User: The target is a carboxymuconolactone decarboxylase-like domain-containing protein from Actinomycetes. How does the starting design sit on it?

Target: MTASYETGERYLRGREVLASMNNDPDGLAFWRDVDPDVGPELDRLLGEHCFGDIWAGDGLDKRTRRIIVITTLANQNRMVQLHGHVKSALQQGFTKREILEIFRQLIAYAGFPTALSSVEVARNAFAEFDAETAAAETAAAEAAVQP

Starting binder: SFKFSEEQQKLIKAFARKIMKALMEVLRSVDEISASEALFNADKYFESAIDEYPDEFDEIYEDFKKDNPDLTRDEFKRIIIRRAKKQMNTRLLV

In silico complex, binder last:
């Protein structure tokens, strides 16, 4: 059964933002499914507010918003989400050097442990991104030679 | 290259969500650096998760093969894993 918010403009805009990040917005179902009462509200808030209102806002560009999020997650020691946001940054055109510069900046304001732990996570995200890029290039090459 | 009906797409997404949840349990059981390494190696964990549901996987695969006779088990497994990775990407952003 489709809840009324799922067809609303704000929720759909949030899903469009997620899709533009080369993601499947249906990953929000993880939160929707945690509880039959609370889950749909989490899904709505994530789709409408986090992505539809805030990420889609025009007050800062998406690169700037990404840097804010990456910096925040590194300082909060949210390494799983940091991994995901570093990977998403690469998918959106950040270079590995630009991402490492964020953590280099954090040495001065958060200290070496925060910065270096973030670099370790970034290396894992870099390796995952490289592996996915290589796989996609191989698949594209194989498709191009098929009739 | 393969065409799936709207109903078949829902089945792929539901199975992908199941194996995504299985990986999330692994991430929850380890420290955060190990969790990041597990994400880099997600394909191994997703393959193991699929292998824990061999009857369900085979039933879905045989249904999909009826409409796509050239679809192999390995290709279908990779399709599911690719979908689970894209769902995981969303999950990790929040």
């Amino acid at each position: 059964m489709t809840a009324s918010y799922e067809t609303g403009e704000r929720y759909l805009r949030g899903r469009e933002v997620l899709a533009s990040m080369n993601n499947d917005p249906d990953g929000l179902a993880f939160w929707r499914d945690v509880d039959p009462d609370v889950g749909p509200e989490l899904d709505r808030l994530l789709g409408e507010h986090c992505f539809g209102d805030i990420w889609a806002g025009d007050g800062l560009d998406k690169r700037t918003r990404r840097i804010i999020v990456i910096t925040t997650l590194a300082n909060q020691n949210r390494m799983v989400q940091l991994h995901g946001h570093v990977k998403s940054a690469l998918q959106q055109g950040f270079t590995k050097r630009e991402i490492l510069e964020i953590f280099r900046q954090l040495i001065a304001y958060a200290g070496f442990p925060t910065a270096l732990s973030s670099v370790e996570v970034a290396r894992n995200a870099f390796a995952e991104f490289d592996a996915e890029t290589a796989a996609a290039e191989t698949a594209a090459a194989e498709a191009a030679v098929q009739p | 290259s393969f065409k799936f009906s709207e109903e078949q797409q829902k089945l792929i997404k539901a199975f992908a969500r199941k194996i995504m949840k299985a990986l999330m349990e692994v991430l929850r059981s380890v420290d955060e650096i190990s969790a990041s390494e597990a994400l880099f190696n997600a394909d191994k964990y997703f393959e193991s998760a699929i292998d824990e549901y061999p009857d369900e996987f085979d039933e879905i695969y045989e249904d999909f093969k009826k409409d796509n006779p050239d679809l192999t088990r390995d290709e279908f497994k990779r399709i599911i894993i690719r979908r689970a990775k894209k769902q995981m990407n969303t999950r990790l952003l929040v």

Reply: The binder's helix 1 covers target Phe30 and forms salt bridges with Asp26 and Asp33. Helix 2 lies against target Met79, His83 and Asn124. Helix 4 runs past target Asp24, bringing the binder's tail to Trp31, Leu46 and Phe51. All structures and binding effects here are computed, not measured.

User: The first trial makes Ala35Leu and Ser36Gln in the binder's helix 2. Ala35 grazes target Val80, while Ser36 hydrogen-bonds to His83 and Asn124. What happens?

Reply: The variant is expected to be a much weaker binder. It has no reliable placement, perhaps because the larger side chains crowd a close fit.

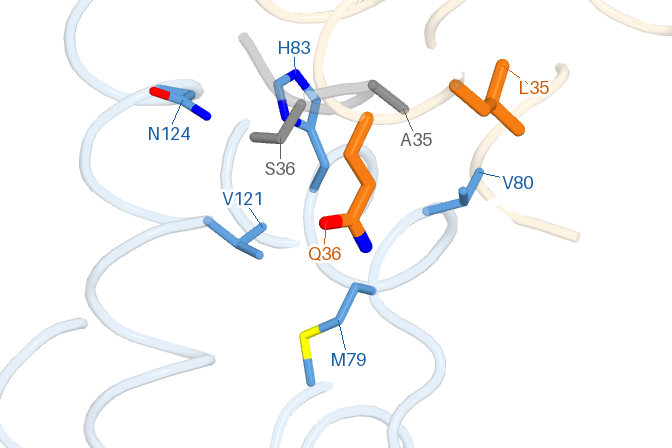
Ser36Gln and Ala35Leu near target Val80, His83 and Asn124, with old side chains gray, new ones orange and target residues blue. The close-ups each come from a single predicted structure, whose polar contacts are dashed; the text follows the consensus of the predictions, so the two can differ.

User: What about Glu32Arg with Leu92Asp? Glu32 hydrogen-bonds to the backbone of target Met79, and Leu92 rests on Gly84.

Reply: The pair is predicted to weaken binding greatly, leaving the pose uncertain. Either reversing a charge or putting one at a nonpolar contact could be responsible.

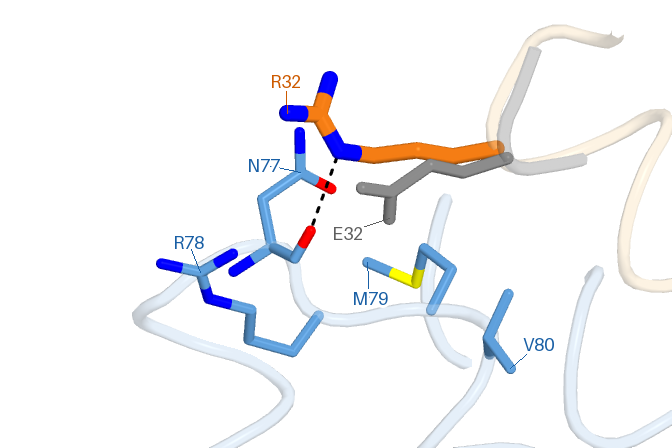
Glu32Arg beside target Asn77, Arg78, Met79 and Val80.

User: And Ser36Asn with Val94Arg? The terminal valine nestles against target Trp31, Leu46 and Phe51.

Reply: This underperforms badly in silico, again without a dependable pose. Arginine probably suits that hydrophobic patch poorly, though losing the serine may also matter.

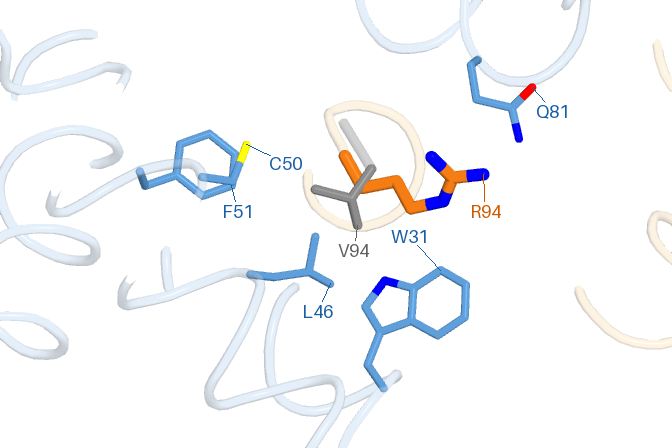
Val94Arg near target Trp31, Leu46 and Phe51.

User: Next come Phe40Gly, Arg83Lys and Arg91Ala. Phe40 lies on target Asn124, Ala127 and Glu128, Arg83 pairs with Asp24, and Arg91 leans on Phe30 and Trp31.

Reply: The predicted effect is positive, making this the best design so far. Gly40 makes only faint contact, but Lys83 pairs with both target Asp24 and Asp26. Ala91 keeps target Phe30 and gains a backbone hydrogen bond to Trp31. A smaller residue may seat better there, but no mutation can be credited individually.

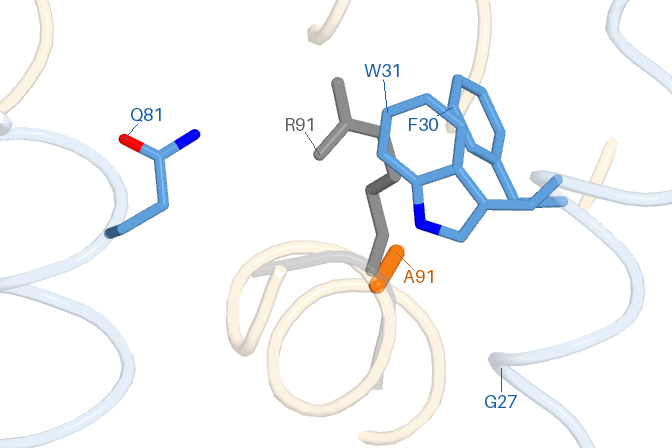
Arg91Ala beside target Gly27, Phe30 and Trp31.

User: On that design, what do Glu32Thr and Ile33Asn do? Glu32 now bonds to the backbone of target Met79 and Val80, and Ile33 touches Glu120.

Reply: They are predicted to weaken binding. Thr32 still touches target Met79 but loses the hydrogen bonds, probably for lack of reach. Asn33 leaves target Glu120 and only brushes Asn124.

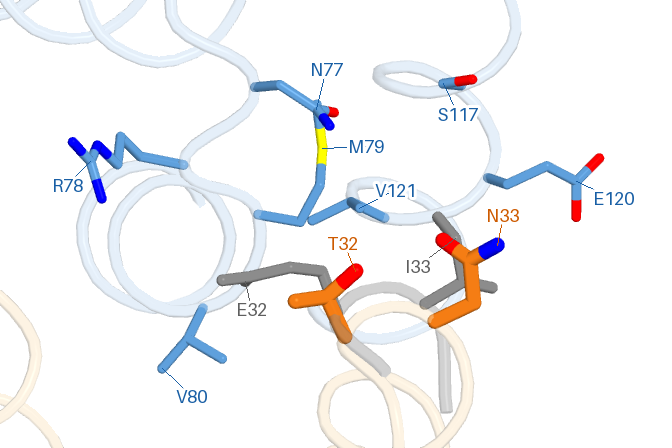
Glu32Thr and Ile33Asn near target Met79, Val80 and Glu120.

User: How about Glu32Gln alone, at that same stretch of target backbone?

Reply: It is expected to be a stronger binder and becomes the best design so far. Gln32 hydrogen-bonds to the backbone of target Asn77 and Met79. Glutamine keeps glutamate's length but can donate as well as accept hydrogen bonds, which likely suits this loop edge.

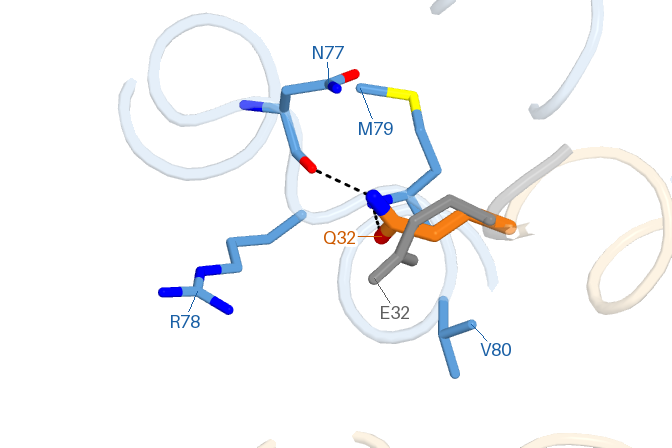
Glu32Gln beside target Asn77, Met79 and Val80.

User: What of Met20Leu with Ser36Phe? Met20 rests on target Phe30, and Ser36 still bonds to His83 and Asn124.

Reply: The predicted effect is strongly negative. Leu20 keeps its contact. Phe36 presses against target Met79, His83, Val121 and Asn124, but lacks serine's hydrogen bonds, making it the likelier cause.

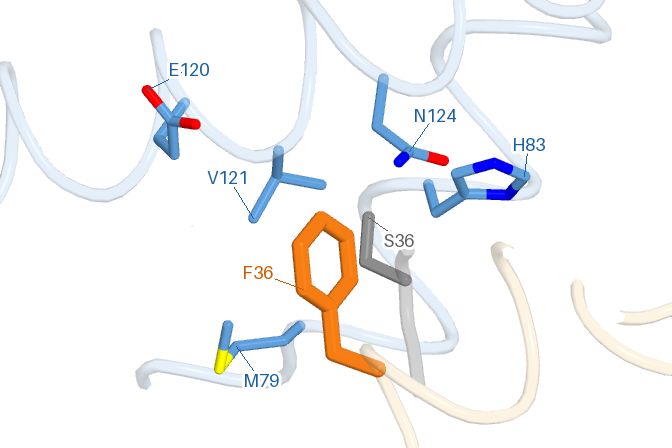
Ser36Phe among target Met79, His83, Val121 and Asn124.

User: And Ile33Leu with Leu39Ala? The original residues touch target Glu120 and His83, respectively.

Reply: This underperforms in silico. Leu33 shifts to target Met79, Ala39 stays on His83, and the binder's Gln32 trades its bond to Asn77 for one to Val80. The altered shapes may reseat helix 2.

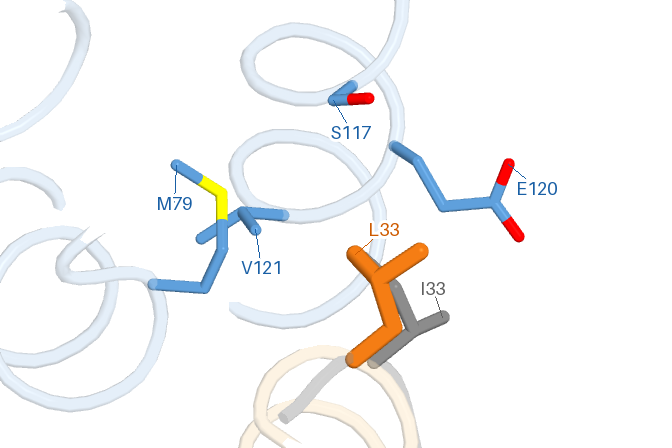
Ile33Leu near target Met79 and Glu120.

User: Suppose Ile33Leu comes with Gln32Met and Leu39Pro, replacing the residues that meet target Glu120, Asn77 and His83?

Reply: A far weaker binder is expected. Met32 and Pro39 have no lasting contact, Leu33 just skims target Val80, and the binder's Ser36 loses its hydrogen bonds. Methionine cannot replace the amide's bonds, and proline may distort the helix.

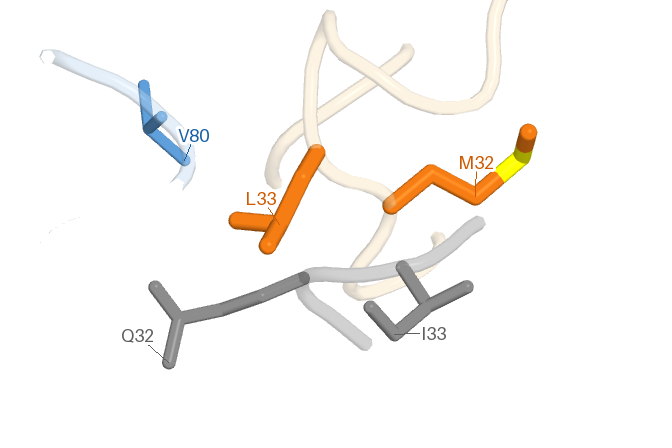
Gln32Met and Ile33Leu near target Val80, with the old binder superimposed on the new pose.

User: What about Asn89Leu, Thr90Tyr and Val94Thr? Asn89 bonds to target Ser88. Thr90 fits against Leu18 and Gly27 and bonds to Asp24's backbone, while Val94 touches Trp31 and Leu46.

Reply: Together they are predicted to weaken binding sharply, and no trustworthy pose emerges. Tyrosine may be too bulky for threonine's niche, while the other mutations remove a hydrogen-bonding group and make a hydrophobic contact more polar.

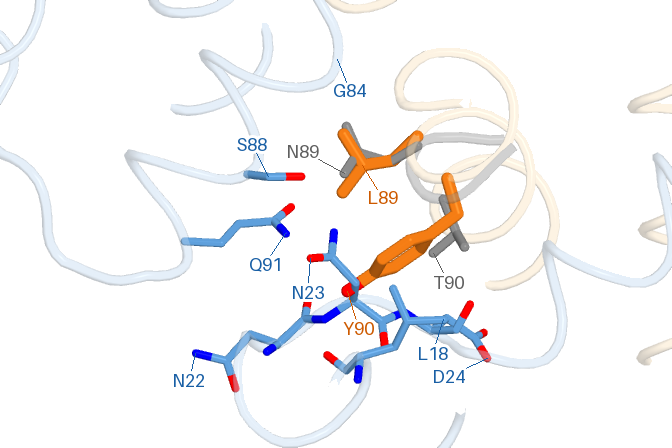
Thr90Tyr and Asn89Leu near target Leu18, Asp24 and Ser88, with the variant superimposed on the earlier pose.

User: How does Gln87Lys fare? The binder's Gln87 lies against target Asp26 and Gly27.

Reply: Its predicted effect is negative. The new lysine forms a salt bridge with target Asp24, but the binder's Lys83 loses its bridges to Asp24 and Asp26. The lysines seem to compete for the same acidic patch.

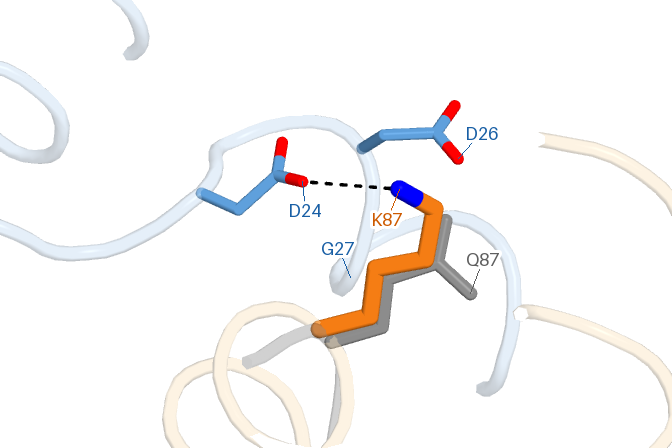
Gln87Lys beside target Asp24, Asp26 and Gly27.

User: And Ile33Val with Lys83Leu? Ile33 touches target Glu120, and Lys83 pairs with those aspartates.

Reply: The variant underperforms by a wide margin in silico. Val33 only grazes target Asn124, and Leu83 finds no stable partner. Losing the salt bridges is a plausible cause, though the shorter residue at 33 may contribute.

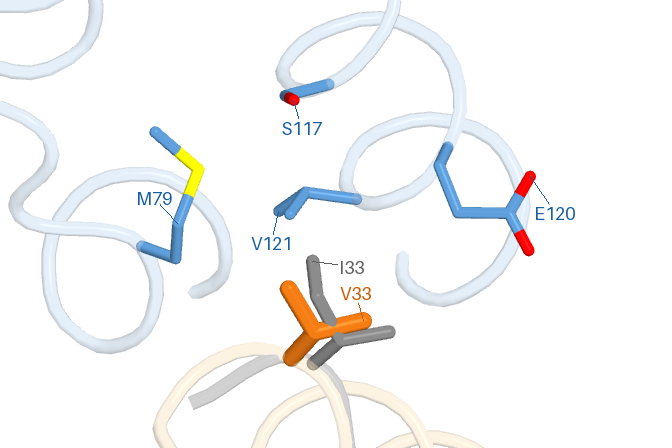
Ile33Val near target Met79, Glu120 and Val121.

User: What do Lys86Arg and Gln87Met do? Lys86 rests on target Asp24, and Gln87 on Asp26 and Gly27.

Reply: They are predicted to strengthen binding, giving a new best design so far. Both keep the same partners, so the contacts don't explain the gain. Uncharged methionine might cover target Gly27 without competing with the binder's Lys83, but its effect is not isolated.

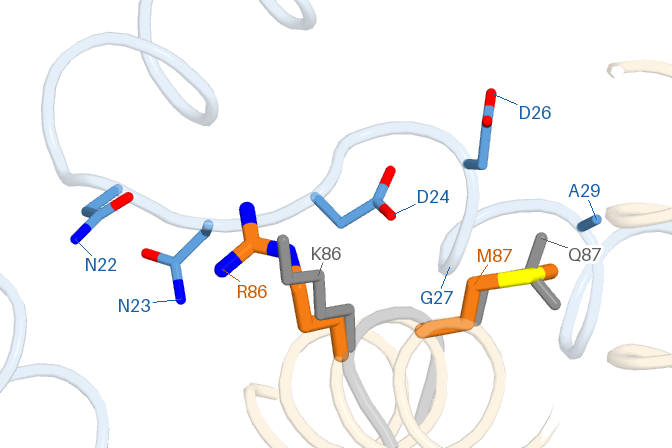
Gln87Met and Lys86Arg near target Asp24, Asp26 and Gly27.

User: From there, what about Arg28Asp, Ile33Gly and Arg86Lys? Arg28 brushes target Phe30, Ile33 touches Glu120, and Arg86 sits on Asp24.

Reply: The predicted effect is heavily negative. Asp28 and Gly33 make no persistent contact, while Lys86 stays on target Asp24. Glycine may loosen helix 2, and aspartate adds negative charge facing an already acidic target.

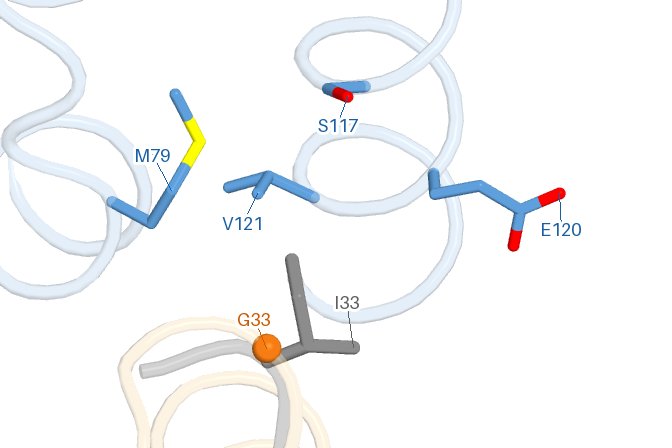
Ile33Gly near target Met79, Glu120 and Val121.

User: And Leu39Phe, Arg86Gln and Leu93Val? Leu39 touches target His83, Arg86 touches Asp24, and Leu93 meets Phe51 and His85.

Reply: This is expected to be a much weaker binder. Phe39 and Gln86 keep their partners. Val93 retains a backbone bond to target His85 but no longer reaches Phe51, which the binder's Val94 now touches. Poorer filling at 93 is one possible cause.

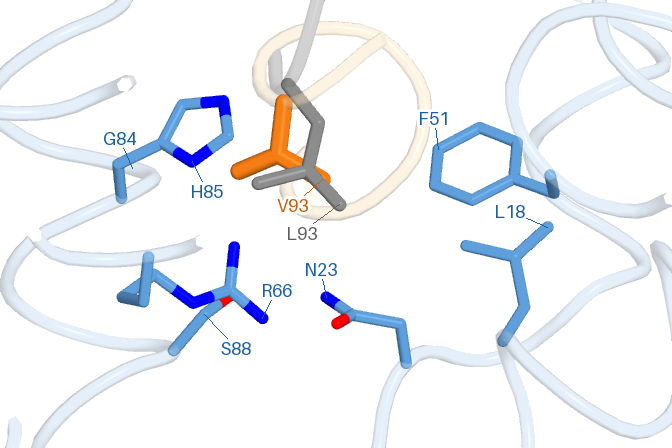
Leu93Val near target Phe51, Gly84 and His85.

User: Which design is best overall?

Reply: The one carrying Glu32Gln, Phe40Gly, Arg83Lys, Lys86Arg, Gln87Met and Arg91Ala. It far outperforms the start in silico, with a confidently predicted interface.

Final binder: SFKFSEEQQKLIKAFARKIMKALMEVLRSVDQISASEALGNADKYFESAIDEYPDEFDEIYEDFKKDNPDLTRDEFKRIIIRKAKRMMNTALLV

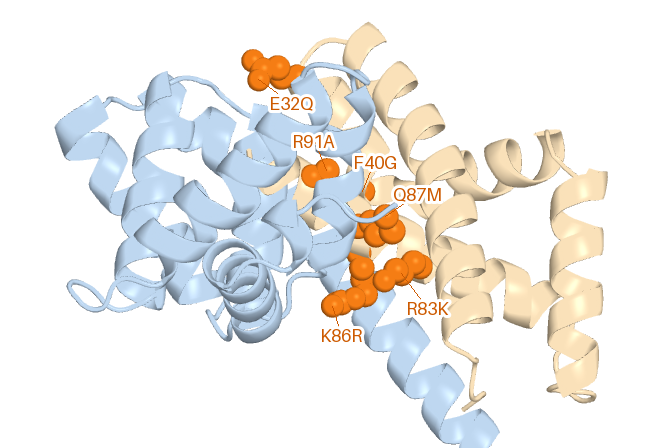
The final complex, with the target pale blue, the binder pale orange and side chains changed from the start as orange spheres.

User: What does this target want from a binder?

Reply: On helix 2, the predictions favor a long, neutral amide at 32 for the target backbone around Met79, the only gain traced to a single mutation. They also favor a small hydroxyl-bearing Ser36 for target His83 and Asn124, flanked by Ile33 and Leu39. Every variant replacing Ile33, Ser36 or Leu39 fares worse, though always alongside other mutations.

On helix 4, they favor Lys83 facing target Asp24 and Asp26, with Arg86 and uncharged Met87 nearby. Compact Thr90 and Ala91 lead into hydrophobic Leu92, Leu93 and Val94, which meet target Val80, Phe51, Trp31 and Leu46. Helix 1 keeps methionines on target Phe30 and basic residues opposite Asp26 and Asp33.

The predictions argue against a competing lysine at 87 and, less directly, against bulk at 36 or 90, proline or glycine at 39 or 33 respectively, and charged side chains in the hydrophobic tail.